Nanobody variants against a Hyphomicrobiales carrier domain-containing protein

The target was a carrier domain-containing protein from Hyphomicrobiales, or possibly one domain of it. Its site was a largely hydrophobic surface of helices and loops. All structures and outcomes here were computed, not measured, and may not reflect real binding.

Target sequence: MSQAVAASVADRTMGLAYAIAARHAIKPKFDQADALVDVGLSSLDLVNLMVAVEAEFDIMIPPASLTPKNFYSIETIARMVESVRGPNA

Starting nanobody: QLQLVESGGGLVQAGGSMRLSCAASGSVITALMGWHRQAPGKQRELVAAIIGEIIGYDDSVKGRFTISRDNTKNTVYLQMNSLKVEDTAVYYCARFDSRENRPRYWGQGTQVTVSS

The two are predicted to dock like this:
Amino acid sequence: MSQAVAASVADRTMGLAYAIAARHAIKPKFDQADALVDVGLSSLDLVNLMVAVEAEFDIMIPPASLTPKNFYSIETIARMVESVRGPNA
Amino acid sequence: QLQLVESGGGLVQAGGSMRLSCAASGSVITALMGWHRQAPGKQRELVAAIIGEIIGYDDSVKGRFTISRDNTKNTVYLQMNSLKVEDTAVYYCARFDSRENRPRYWGQGTQVTVSS
Repeated sequence: MSQAVAASVADRTMGLAYAIAARHAIKPKFDQADALVDVGLSSLDLVNLMVAVEAEFDIMIPPASLTPKNFYSIETIARMVESVRGPNA
Repeated sequence: QLQLVESGGGLVQAGGSMRLSCAASGSVITALMGWHRQAPGKQRELVAAIIGEIIGYDDSVKGRFTISRDNTKNTVYLQMNSLKVEDTAVYYCARFDSRENRPRYWGQGTQVTVSS
């Protein structure tokens, strides 16, 4: 694609997850819909991903949103981020 | 100004248990809190972290260490079971600053020594 398109929330989140996974001896491959617990990321990797998401999107995730459901996949994280940023984000 | 004070360290035989406490001068309920350790001559490493209802462990301590939080006491705990000699380190409590993606506040550390 020749068009310059700003990376979606999901694409940016995927980049963060891959950067975190880069330290593994066997680097996982996964899609945005895959369950993150199944792709080879550890529980500590998921905590690090949460930190990276807050920094990347300049948001403060409410405690009620810091749940395994919202961090199930890249897609669910992206939906949660969009919800936290709100209509004026 | 957030202050973190670790306690509970000491000498313990391999196979034993120990509980570390991290008393904070302010609320930890919304914060990413972590326990790091630094063995002599090694880099400081994150071994356990808690944020909201999400808890993470380094693979080297998974199943043996448990992090928990008491929000009424502004205290974070690290329960360490089945201790090994390689767990010997200074243990630090830390709070992350999400804007910097790294710990911003550190305690002074508490020594844990596991003897064989």

Numbering is sequential along each chain, not by an antibody scheme. The starting nanobody, the first working design, set CDR2 against target Ser43, Met50, Leu66 and Thr67, CDR1 against target Val47, Val51 and Pro63, and CDR3 against target Val51 and Asp58.

Trial 1. The binder bearing Ser98 to Tyr and Arg99 to Phe in CDR3 was predicted to underperform the working design. Ser98 had grazed target Glu54 and Ala55, while Arg99 had formed a salt bridge with target Asp58. The variant could not be placed reliably, but uncharged rings may have suited this acidic patch poorly.

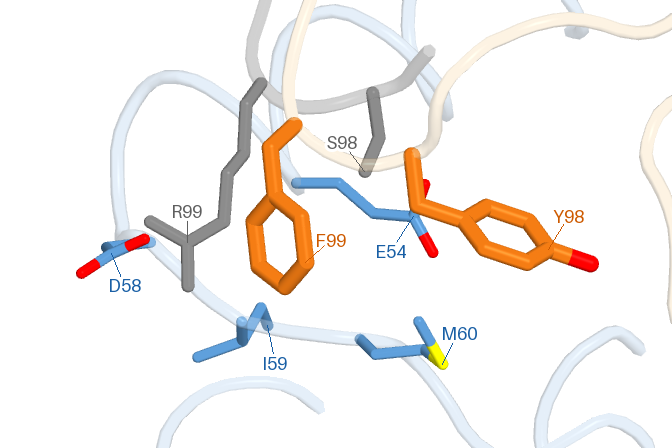
Ser98 to Tyr and Arg99 to Phe near target Glu54 and Asp58, with old side chains gray, new ones orange and target residues blue. Throughout, dashed lines are the polar contacts of just the one model drawn; a bond that most other predictions lack is treated as absent in the text.

Trial 2. Changing Gly56 to Ala in CDR2 was expected to leave the binder less able to bind. Glycine had lightly touched target Ser43, Leu44 and Val47, and alanine gave no dependable complex. Perhaps a methyl group did not fit, or the backbone needed glycine's flexibility.

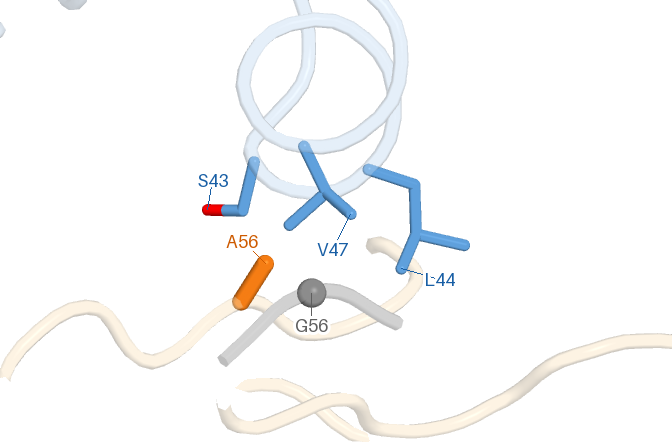
Gly56 to Ala beside target Ser43, Leu44 and Val47.

Trial 3. For Ile51 to Pro and Asp58 to Tyr in CDR2, predicted binding got worse. Ile51 had rested against target Met50 and Leu66, whereas binder Asp58 had hardly reached target Leu44. The new contacts were uncertain. Proline may have distorted the backbone, though either substitution could have been responsible.

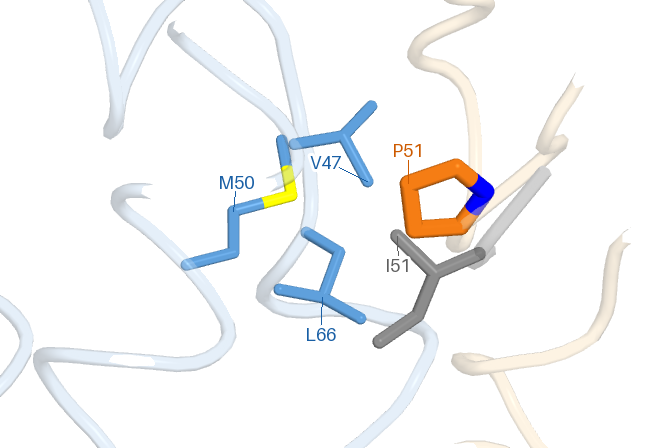
Ile51 to Pro beside target Val47, Met50 and Leu66.

Trial 4. Benchmarked against the working design, Leu32 to Ile with Ile51 to Asn ranked lower for predicted binding. Leu32 in CDR1 had met target Val47 and Val51, and Ile51 target Met50 and Leu66. No reliable arrangement emerged; altered branching or a polar amide may have disturbed this nonpolar packing.

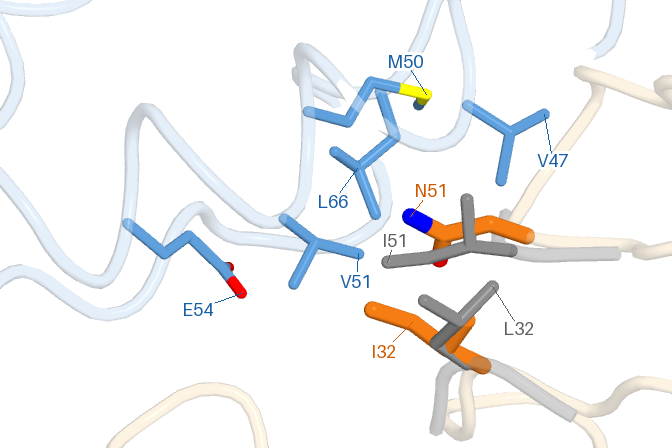
Leu32 to Ile and Ile51 to Asn near target Val47, Met50, Val51 and Leu66.

Trial 5. With Gly52 to Val and Ser98 to Ala in place, modelled binding stayed about level. Where contact had been faint, Val52 in CDR2 packed against target Pro63 and Leu66, and Ala98 against target Met60. Binder Glu53 lost its backbone hydrogen bond with target Leu66, possibly offsetting those gains. Neither substitution was kept.

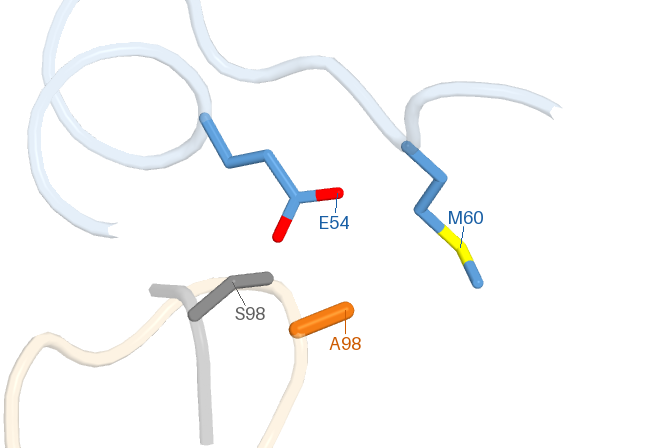
Ser98 to Ala near target Glu54 and Met60.

Trial 6. Leu32 to Phe with Tyr57 to Arg was expected to weaken binding. Leu32 had lain against target Val47 and Val51, and the Tyr57 backbone in CDR2 had hydrogen-bonded to target Ser43. Without a trustworthy structure, crowding by the ring and a poorly placed charge both remained possible.

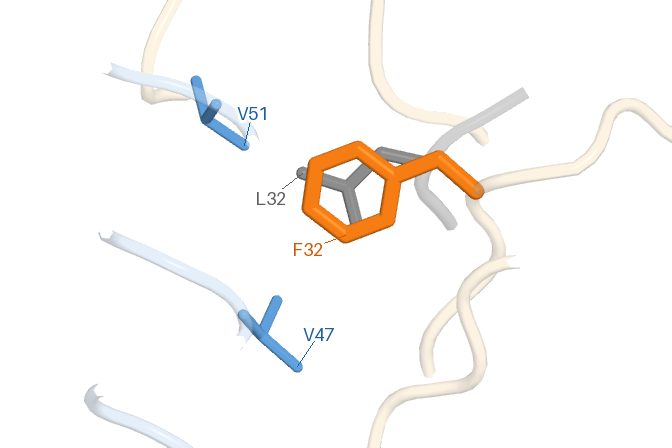
Leu32 to Phe beside target Val47 and Val51.

Trial 7. The binder bearing Thr30 to Asn in CDR1 was predicted to perform like the working design, which was retained. Both small polar side chains leaned on target Pro63. Binder Asn101 lost its packing against target Val51 at no apparent cost.

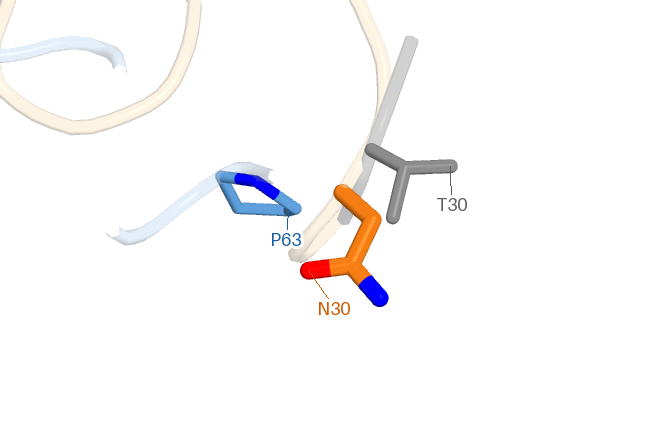
Thr30 to Asn beside target Pro63.

Trial 8. Asn101 to Ser in CDR3 was expected to leave the binder about as able to bind. Asparagine had sat against target Val51, which the shorter serine only brushed, suggesting that this contact contributed little.

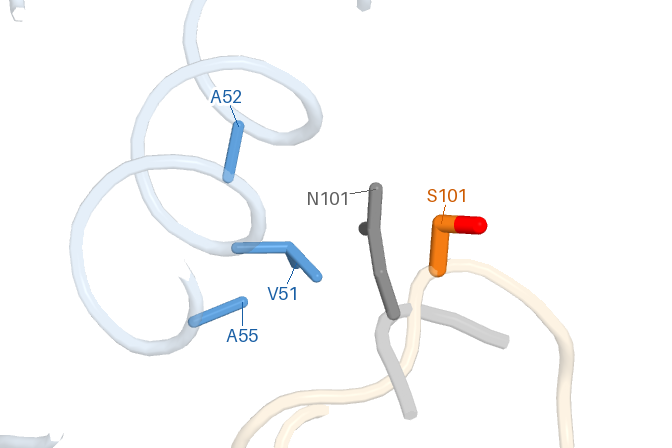
Asn101 to Ser near target Val51, Ala52 and Ala55.

Trial 9. For Asn101 to Val, computed binding stayed roughly where it was. Valine met target Val51 as asparagine had, and making the contact hydrophobic brought no evident benefit. Asn101 remained.

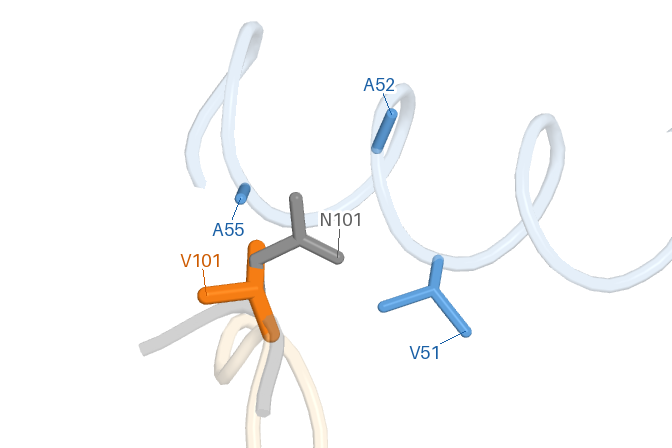
Asn101 to Val near target Val51, Ala52 and Ala55.

Trial 10. Against the working design, Tyr57 to Phe ranked about equally for predicted binding and was not kept. The hydrogen bond to target Ser43 came from the backbone and survived, so the hydroxyl appeared dispensable. Binder Asn101 lost its packing against target Val51.

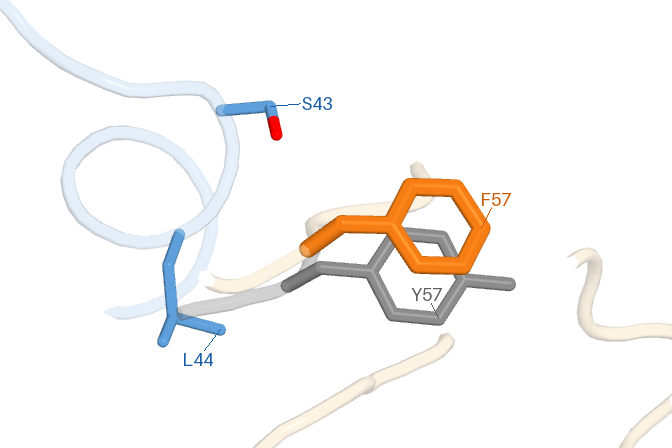
Tyr57 to Phe beside target Ser43 and Leu44.

Trial 11. With Ile54 to Leu in place in CDR2, predicted binding rose. Leucine kept isoleucine's contacts with target Met50, Leu66 and Thr67, reached target Pro68 and Phe71, and formed a backbone hydrogen bond with target Leu66. Branching farther from the backbone probably fitted this hydrophobic patch better, although binder Asn101 lost its packing against target Val51. Leu54 entered the working design.

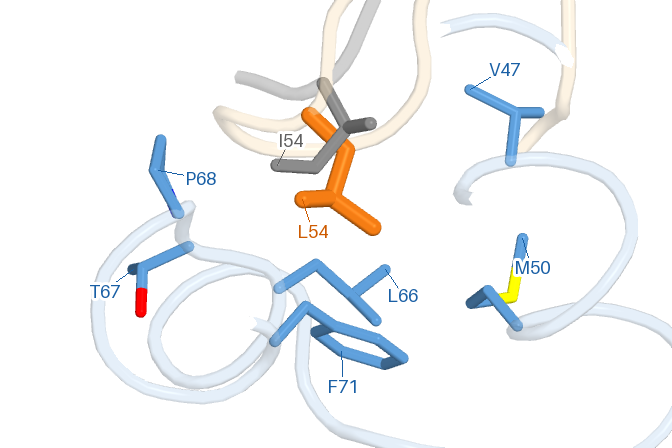
Ile54 to Leu among target Met50, Leu66, Thr67, Pro68 and Phe71.

Trial 12. Gly52 to Val with Ser98 to Val was expected to improve binding, and both were carried forward. Glancing contacts became packing, Val52 against target Pro63 and Leu66 and Val98 against target Glu54, while binder Glu53 lost its backbone bond with target Leu66. Added nonpolar surface may have helped. Val52 had brought no net gain in trial 5, so Val98 or the Leu54 background probably mattered.

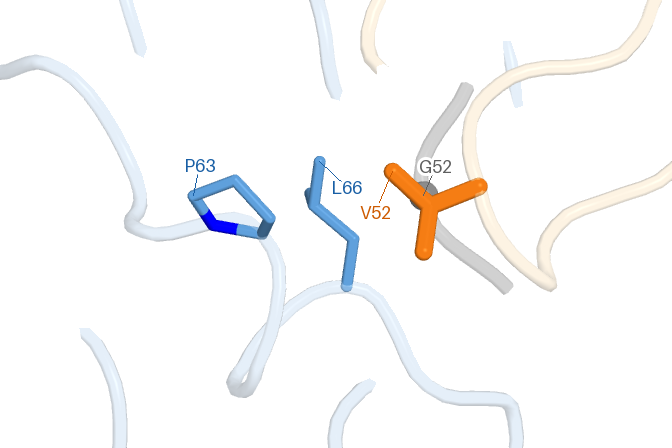
Gly52 to Val beside target Pro63 and Leu66.

Trial 13. The binder bearing Ile55 to Ser and Gly56 to Phe in CDR2 was predicted to underperform the working design by a wide margin. Both original residues had skimmed target Ser43 and Val47, and Gly56 also target Leu44. The variant had no dependable placement. Trial 2 suggested that position 56 resisted added bulk, though losing Ile55 could have contributed.

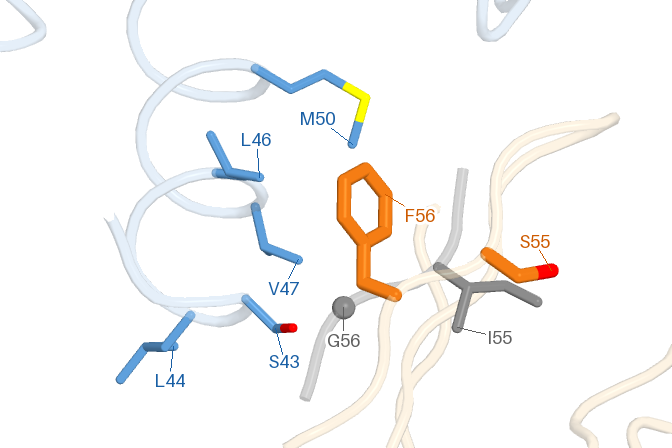
Ile55 to Ser and Gly56 to Phe near target Ser43, Leu44 and Val47.

Trial 14. Leu32 to Glu was expected to leave the binder far less able to bind. Leu32 by then only grazed target Val47, Met50 and Val51, and the glutamate complex could not be modelled with confidence. Burying a charge beside these nonpolar residues was plausibly costly even where contact was light.

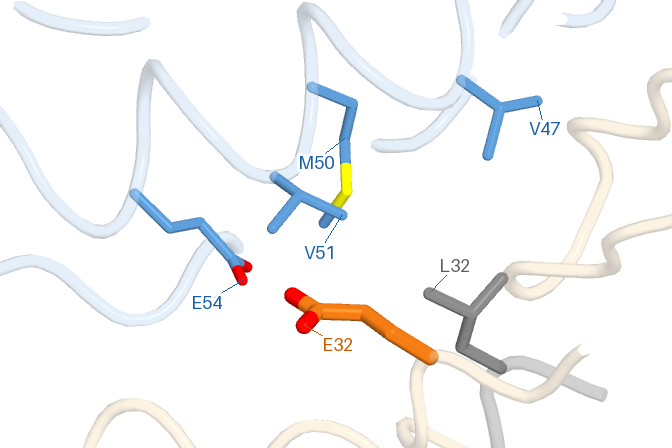
Leu32 to Glu near target Val47, Met50, Val51 and Glu54.

Trial 15. For Thr30 to Asn with Val98 to Arg, predicted binding got better, and both joined the working design. Val98 had simply rested against target Glu54; arginine formed a salt bridge with it, lay against target Met60 and hydrogen-bonded to the backbone of target Ile61. Asn30 kept the contact with target Pro63 and had been neutral alone in an earlier background, making arginine the likelier cause.

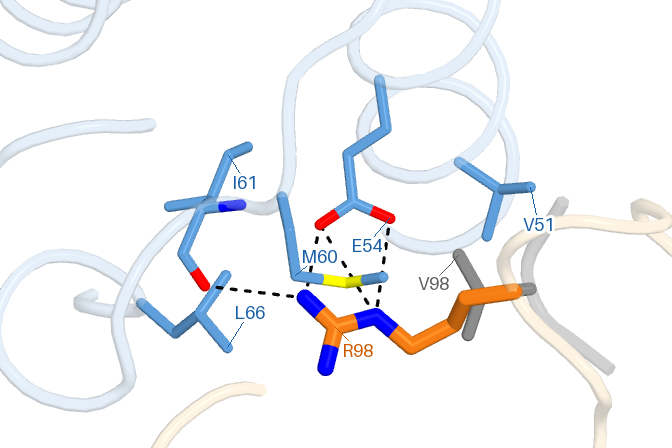
Val98 to Arg near target Glu54, Met60 and Ile61.

Trial 16. Benchmarked against the working design, Ile55 to Leu with Arg98 to Leu ranked far lower for predicted binding. Position 55 still only brushed target Ser43 and Val47. Leu98 exchanged all of arginine's interactions for packing against target Val51, and binder Glu53 stopped packing against target Thr67. Losing arginine probably dominated, though it was not tested alone.

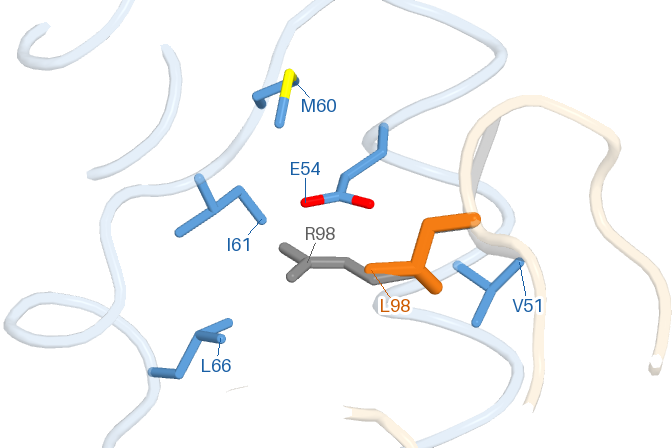
Arg98 to Leu near target Val51, Glu54, Met60 and Ile61.

The best design came from trial 15. It carried Asn30, Val52, Leu54 and Arg98, had a confidently modelled interface, and ranked far above the start for predicted binding.

Final sequence: QLQLVESGGGLVQAGGSMRLSCAASGSVINALMGWHRQAPGKQRELVAAIIVELIGYDDSVKGRFTISRDNTKNTVYLQMNSLKVEDTAVYYCARFDRRENRPRYWGQGTQVTVSS

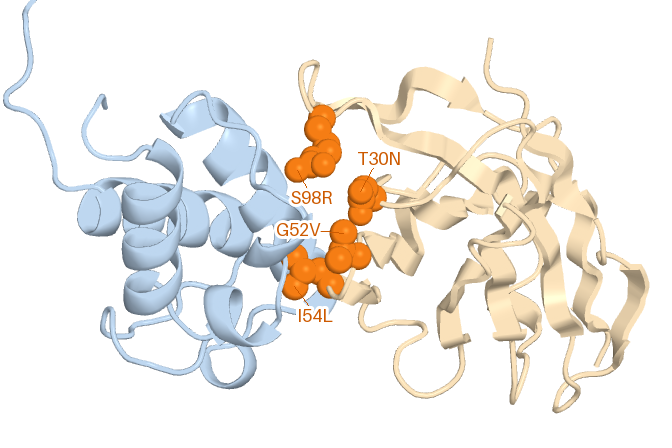
The final complex, with the target pale blue, the binder pale orange and side chains differing from the start as orange spheres.

The predictions favored aliphatic side chains in CDR2: Ile51, Val52 and especially Leu54, together covering target Met50, Pro63, Leu66, Pro68 and Phe71. They also appeared to favor a long, positive side chain at binder position 98, facing target Glu54 and the backbone of target Ile61. Binder positions 30, 57 and 101 tolerated modest substitutions. The predictions disfavored a side chain at binder Gly56 and a negative charge at binder Leu32. On the less certain evidence of paired substitutions, they also argued against proline or asparagine at binder position 51 and against trading Arg98 or Arg99 for hydrophobic residues.